Designing a nanobody against a DUF3343 domain-containing protein

The target is a DUF3343 domain-containing protein from Eubacteriales: MERTEFYVISFENTHSAMEAQKILRPRYSITVIPTLREVSQSCGISVMLPPMDQQEAITAANSLGMEKGMFQLYFAKGDKNHRQVEAIQI

Our starting binder is a nanobody, numbered sequentially along its chain: QVQLVESGGGLVRTGGSLRLSCAASGSISGPHYTKWYRQAPGLQREWIATILNEENIIYASSVEGRFTGSRENEETVYLYLNNLEPEDTAVYYCEVVFPPDWKSYWGQGTQVTVSS

A model of the two together, with the target as the first chain:
Amino acid sequence: MERTEFYVISFENTHSAMEAQKILRPRYSITVIPTLREVSQSCGISVMLPPMDQQEAITAANSLGMEKGMFQLYFAKGDKNHRQVEAIQI
Amino acid sequence: QVQLVESGGGLVRTGGSLRLSCAASGSISGPHYTKWYRQAPGLQREWIATILNEENIIYASSVEGRFTGSRENEETVYLYLNNLEPEDTAVYYCEVVFPPDWKSYWGQGTQVTVSS
Repeated sequence: MERTEFYVISFENTHSAMEAQKILRPRYSITVIPTLREVSQSCGISVMLPPMDQQEAITAANSLGMEKGMFQLYFAKGDKNHRQVEAIQI
Repeated sequence: QVQLVESGGGLVRTGGSLRLSCAASGSISGPHYTKWYRQAPGLQREWIATILNEENIIYASSVEGRFTGSRENEETVYLYLNNLEPEDTAVYYCEVVFPPDWKSYWGQGTQVTVSS
């Protein structure tokens, strides 16, 4: 399944990534993916959200209840050869 | 293919309430969930709620505490709009989404108009 636009949450460490999965799985059909190469200084796994608008993605990221330094929401656009990634202010 | 009809819109005064419904015209098979959106003239469509099931309903911060979603059955969900303000004036749409291929279907919308 090759999505060309998606929101993804990256994490400071693996513990935060695992905790986020526990919080989000009851509410969203998430996919665990390797952290995008365009995202630096985070652990190697990230959580891709199902298709949604930016406001819903911000709501999902904020529902984690984590310190702001532990995670970051991104919007990814393009295919794997020409991907652009934008950090989303939450 | 799913055909959806929103209803329950109308003209109300500030502080009033409405109940919107989103109903499929036939039976729905398989896992699905419903989202509500609204669009005021000249503005971008705004997500306002996601109704996953009876226990999991997610709201945009702009409507949290005033709007309440519920699922009646597999074919019908409601959105209760309380303490309405003129800024809530918009066409309200529902979208039904079918994972894992994310096919979705939209209703035609129902107009909500809130007067002073």

Every structure and outcome here is a computed prediction, and nothing comes from measured binding.

We begin with W102Y in the binder's CDR3, and the design ranks lower than the start. The tryptophan rests against target S29, P50 and P51, while tyrosine reaches only the prolines. The larger ring system probably covers this loop better. The start remains our incumbent, the best design so far.

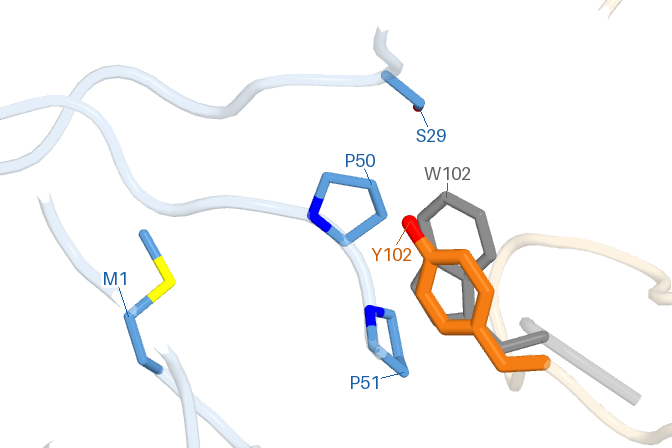
W102Y beside target S29, P50 and P51, with the old side chain gray, the new one orange and the target's residues blue. The close-ups each come from a single predicted structure, whose polar contacts are dashed; a bond that most other predictions lack is treated as absent in the text.

Next comes K35F/P100E/W102L, which ranks far lower. In the incumbent, K35 of CDR1 forms a salt bridge with target E56 and a hydrogen bond to the backbone of target P51, while binder P100 has no stable contact. With the lysine's charge and the tryptophan's rings gone, the binder has no reliable placement, though we cannot apportion the blame.

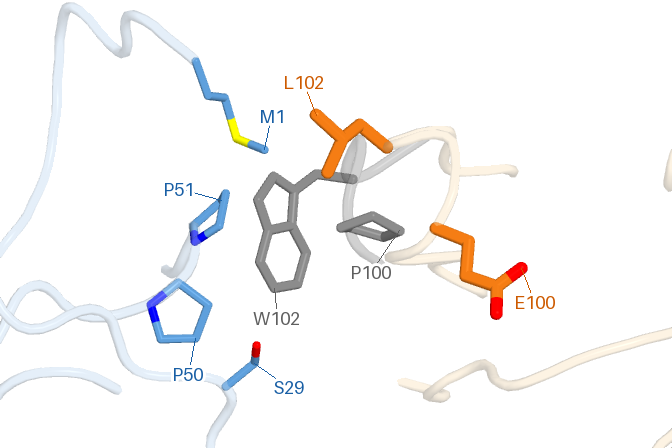
W102L and P100E, overlaid on the earlier pose, near target S29, P50 and P51.

K35Y alone also ranks far lower, and again the binder cannot be placed with confidence. Tyrosine can donate a hydrogen bond, but it is bulky and offers target E56 no positive charge. That suggests the salt bridge helps anchor the complex.

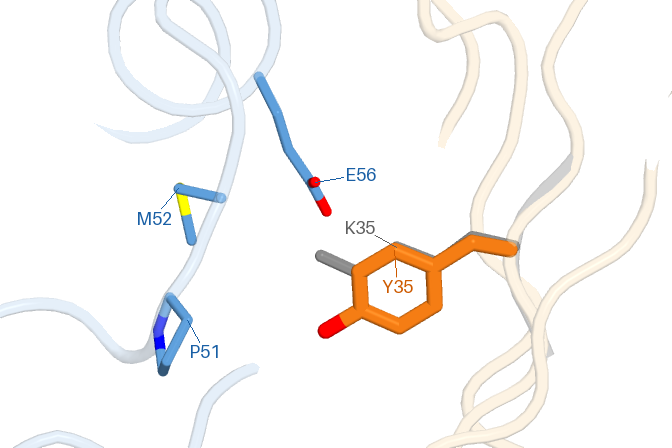
K35Y, overlaid on the earlier pose, with target P51, M52 and E56.

With N56G/I58L/P99M, the design ranks higher. In CDR2, I58 lay against target R27, whereas leucine meets target Y28 and the helix residues T59 and A60. Binder G56 gives up the asparagine's faint contact with target P26 and R27, and M99 in CDR3 now grazes target S29. Binder Y33 gains contacts with target Y28, P50 and the S29 backbone, while W102 leaves S29. Better hydrophobic packing is a plausible explanation, and all three replacements enter the incumbent.

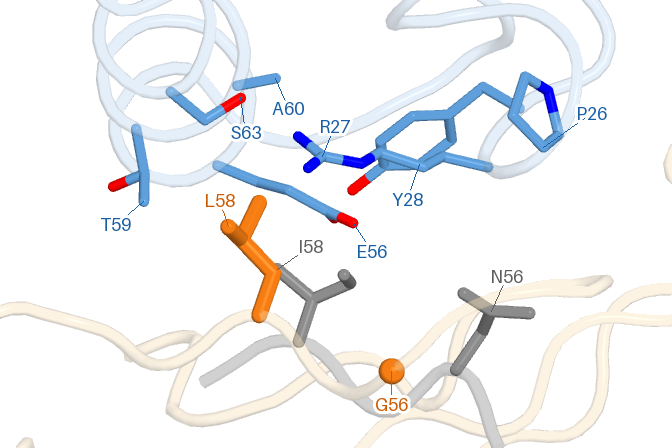
I58L and N56G among target R27, Y28, T59 and A60.

On that background, L52F in CDR2 ranks higher and is kept. Both side chains lie against target R27 and Y28, but a flat ring may suit the arginine and tyrosine better. In CDR3, M99 now settles against target Y28 and S29, and the P100 backbone hydrogen-bonds to S29. Binder Y33 loses its links to target S29 and P50.

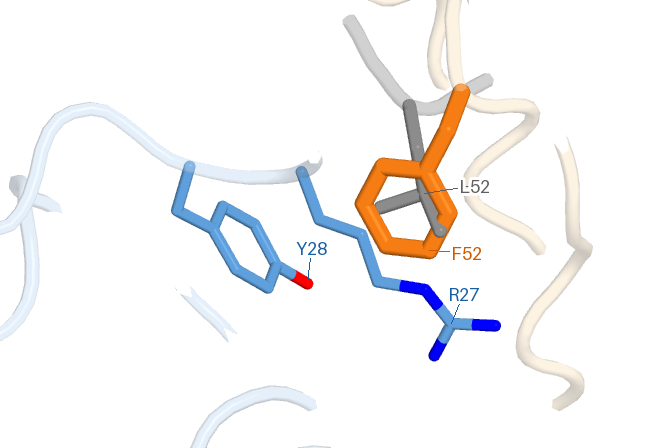
L52F next to target R27 and Y28.

Now take F52Y/G56P/L58I/P100L, which ranks far lower. The binder shifts on the target: Y52 loses target Y28, I58 leaves the helix for target R27 and Y28, and L100 lacks the backbone bond to target S29. Binder P56, like the glycine, only brushes target R27. Contacts from M99 to target Y28 and from W102 to target R3 also disappear, so the damage is widespread.

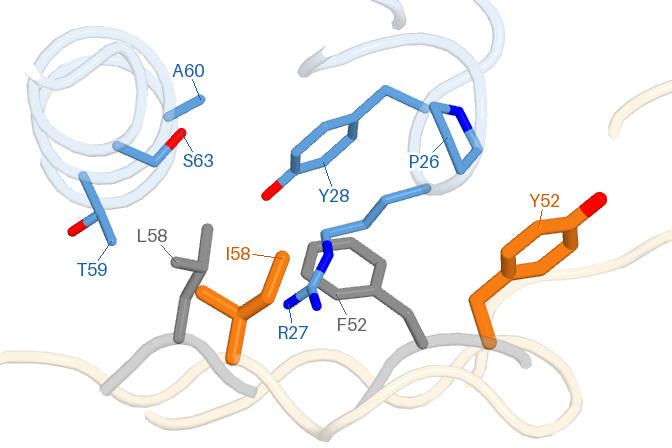
L58I and F52Y with target R27, Y28, T59 and A60.

L58I by itself ranks lower. Leucine spans target Y28, T59 and A60, while isoleucine keeps only T59. The two are the same size, so the likely issue is shape: leucine branches farther from the backbone, which seems to let it bridge the target's loop and helix.

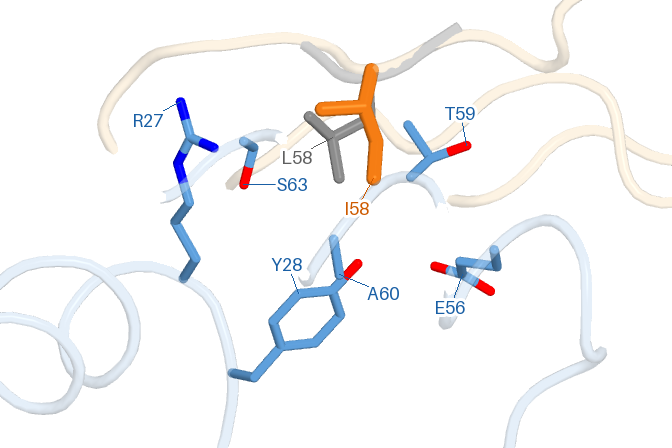
L58I facing target Y28, T59 and A60.

Back in CDR1, K35R ranks far lower. Arginine keeps the salt bridge to target E56 and adds a hydrogen bond to the target P51 backbone, which the incumbent's lysine no longer makes. Elsewhere, binder P100 loses its bond to target S29. The longer side chain may disturb CDR3, but these contacts do not explain so large a drop.

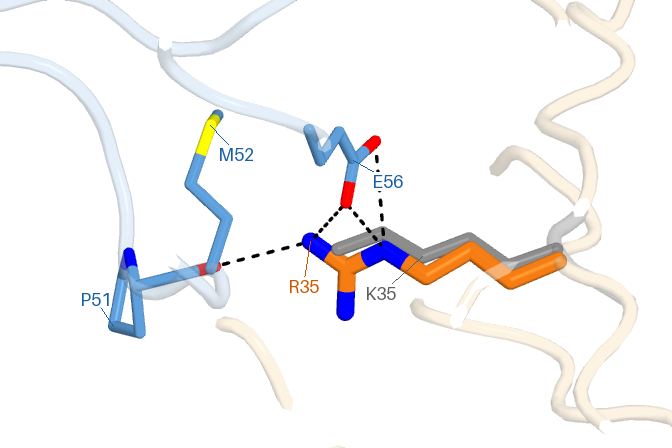
K35R beside target P51, M52 and E56.

The combination Y33F/F52L/L58R ranks far lower and yields no dependable complex. All three original side chains touch target Y28. Dropping a hydroxyl, removing a ring and putting a charge in place of leucine probably dismantle that cluster, though their separate effects are hidden here.

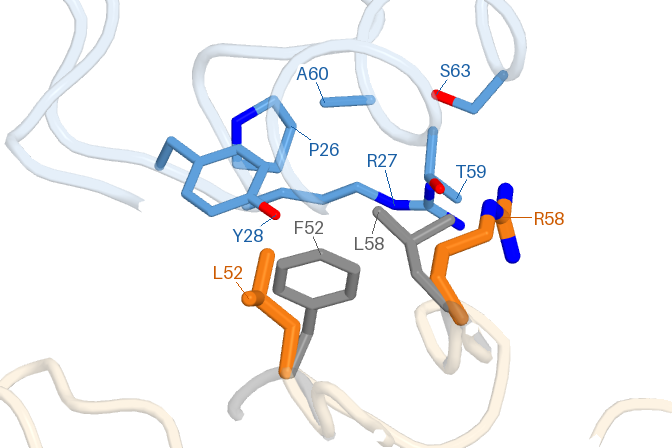
L58R and F52L, overlaid on the earlier pose, near target R27, Y28, T59 and A60.

E55G/I57V/M99I/P100A gives a design that ranks lower. Binder I99 takes over the backbone bond to target S29, which A100 only skims, but it lacks methionine's packing against target Y28. Neither G55 nor V57 holds a contact. Binder E54 gains a salt bridge to target R27, and W102 a hydrogen bond to target S29. However, binder T50 loses its hydrogen bond to target E56, and L58 trades target Y28 and A60 for S63. The losses apparently outweigh the gains.

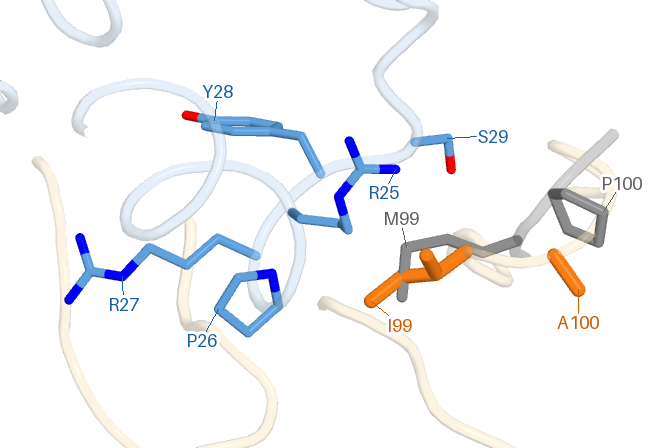
M99I and P100A along target R27, Y28 and S29.

When F52Y is the only replacement, the design ranks far lower. The ring keeps target R27 but loses Y28, and CDR3 loses contacts with target Y28, S29 and R3. The added hydroxyl seems to be poorly accommodated, with effects that spread to the neighboring loop. This could account for much of the earlier drop in the design containing F52Y.

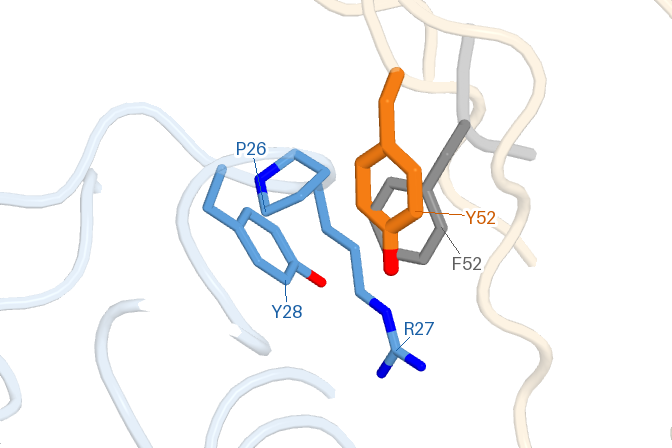
F52Y next to target P26, R27 and Y28.

We turn to Y33R/L58Y/M99L, which ranks far lower. Once more, three binder residues that touch target Y28 change together, and no trustworthy arrangement emerges. A new charge at 33 or extra bulk at 58 could be responsible, but we have no contacts to judge by.

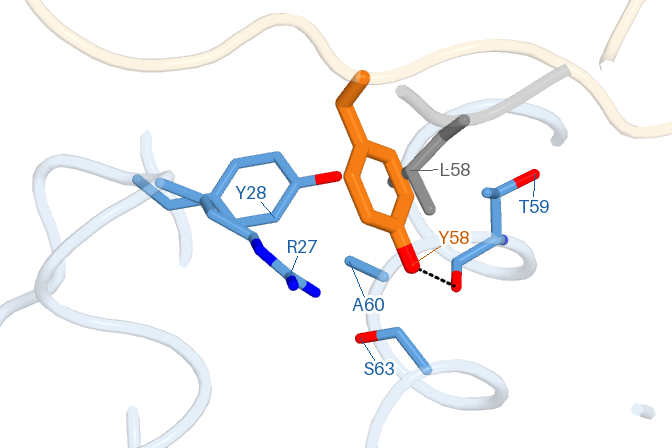
L58Y with target Y28, T59 and A60.

F52L/G56N/P100F likewise ranks far lower. Binder L52 and N56 both lean on target R27, but position 52 no longer reaches target Y28. F100 loses the backbone bond to target S29, although Y33 gains a bond to that residue's backbone. M99 comes away from target Y28 and S29, and W102 from target R3. This fits the idea that F52 helps seat CDR3, though losing the rigid proline may matter too.

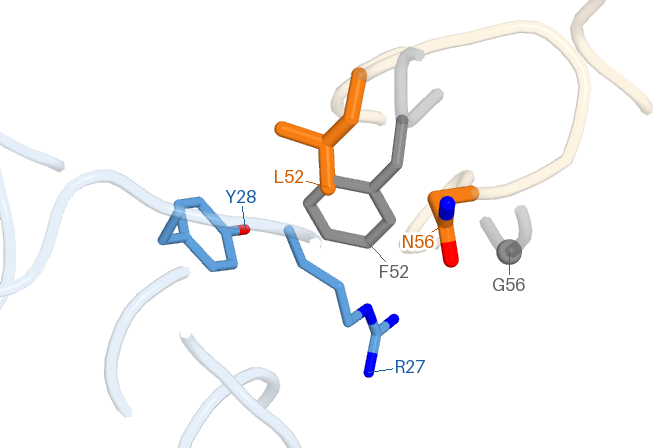
F52L and G56N beside target R27 and Y28.

With K35Q, the design ranks far lower, and its position on the target becomes uncertain. Glutamine is polar and flexible, but cannot replace lysine's salt bridge to target E56. Since it has no bulky ring, this points more directly to a need for positive charge.

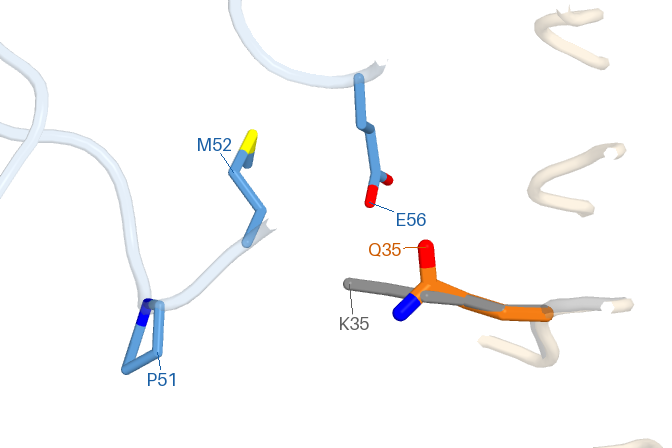
K35Q, overlaid on the earlier pose, with target P51, M52 and E56.

Y33K/F52Y/E55G/Y59W ranks far lower, again without a credible placement. Binder E55 and Y59 had only glancing contacts, with target R27 and T59 respectively, whereas Y33 and F52 both pressed against target Y28. F52Y is already costly alone, so we learn little about its companions.

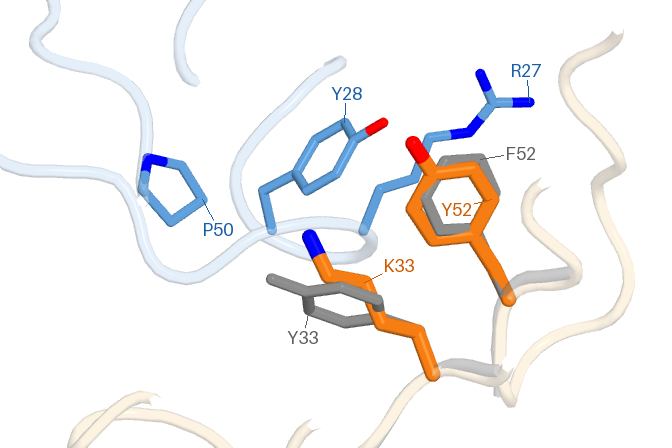
F52Y and Y33K, overlaid on the earlier pose, near target R27, Y28 and P50.

Consider Y33F in CDR1, which ranks far lower. Phenylalanine fails to hold the tyrosine's contact with target Y28, and binder P100 loses its bond to target S29. The hydroxyl may help position the ring, although it has no evident hydrogen bond to the target in the incumbent. So a hydroxyl is favored at binder position 33 and disfavored at 52.

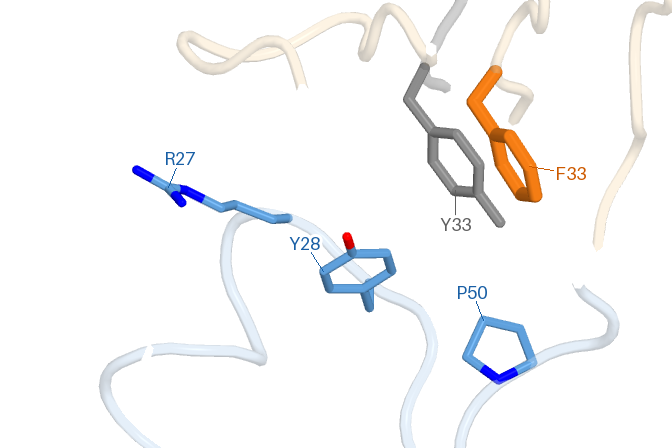
Y33F beside target R27, Y28 and P50.

Next is K35R/E54D/E55G/Y59F, which ranks higher and becomes the incumbent. R35 keeps the salt bridge to target E56, bonds to the target P51 backbone and lies against target M52. In CDR2, D54 forms a salt bridge with target R27, where E54 had no stable contact, and binder M99 also reaches R27. G55 gives up a faint contact, and F59 still just brushes target T59.

Remember that K35R alone ranks far lower, so its companions change the result. Here the bond from binder P100 to target S29 survives. The new salt bridge is a plausible contributor, perhaps helped by the flexible glycine beside it, but no design isolates it.

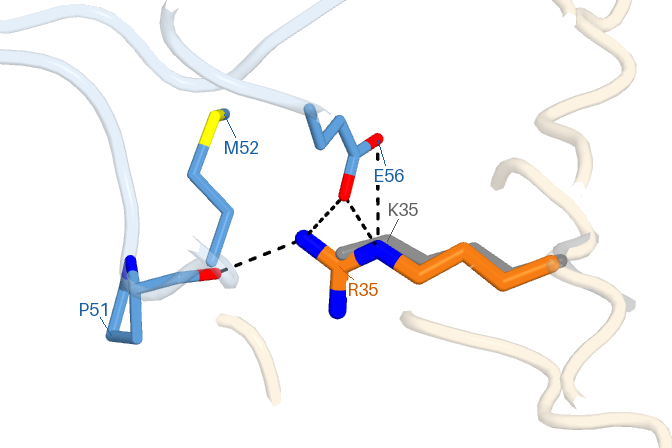
K35R among target P51, M52 and E56.

From there, R35P/T50A/F52Y/L58M ranks far lower, with no reliable complex. Proline and alanine remove the side chains that form a salt bridge and a hydrogen bond with target E56, and proline may also distort the binder's strand. The other two replacements alter side chains that meet target Y28, so there are several possible causes.

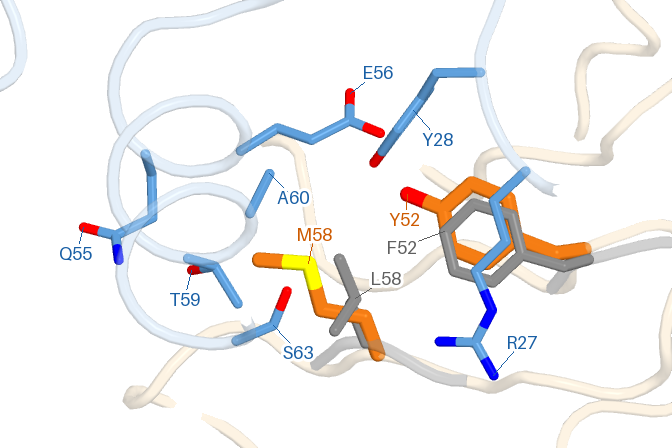
L58M and F52Y, overlaid on the earlier pose, near target R27, Y28, E56 and T59.

The best design overall therefore carries K35R/L52F/E54D/E55G/N56G/I58L/Y59F/P99M. It ranks far higher than the start, and its interface is predicted with confidence.

Here is its sequence: QVQLVESGGGLVRTGGSLRLSCAASGSISGPHYTRWYRQAPGLQREWIATIFNDGGILFASSVEGRFTGSRENEETVYLYLNNLEPEDTAVYYCEVVFMPDWKSYWGQGTQVTVSS

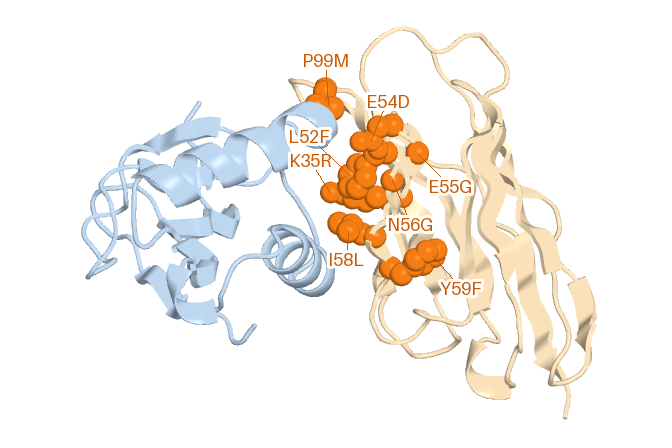
The whole final complex, with the target pale blue, the binder pale orange and the side chains that differ from the start as orange spheres.

So what does this target want from a binder? The predictions favor a closely fitted cluster around target Y28: tyrosine at binder position 33, phenylalanine at 52, leucine at 58 and methionine at 99, with the leucine also reaching target T59 and A60. They favor complementary charges alongside it. Target E56 takes a positive side chain at binder position 35 and a hydrogen bond from T50, while target R27 pairs with aspartate at 54. Lysine serves at 35, and arginine is favored only in company with E54D/E55G/Y59F.

Around that core, the modelled interface keeps framework W47 against target D53, Q55, E56 and T59, the backbone of binder P100 bonded to target S29, and the broad rings of W102 over target R3, P50 and P51.

The predictions argue against a neutral residue at binder position 35, and against several replacements that look conservative: tyrosine at 52 or 102, phenylalanine at 33 and isoleucine at 58. Around target Y28, a single hydroxyl or the position of a branch is enough to change how a design ranks.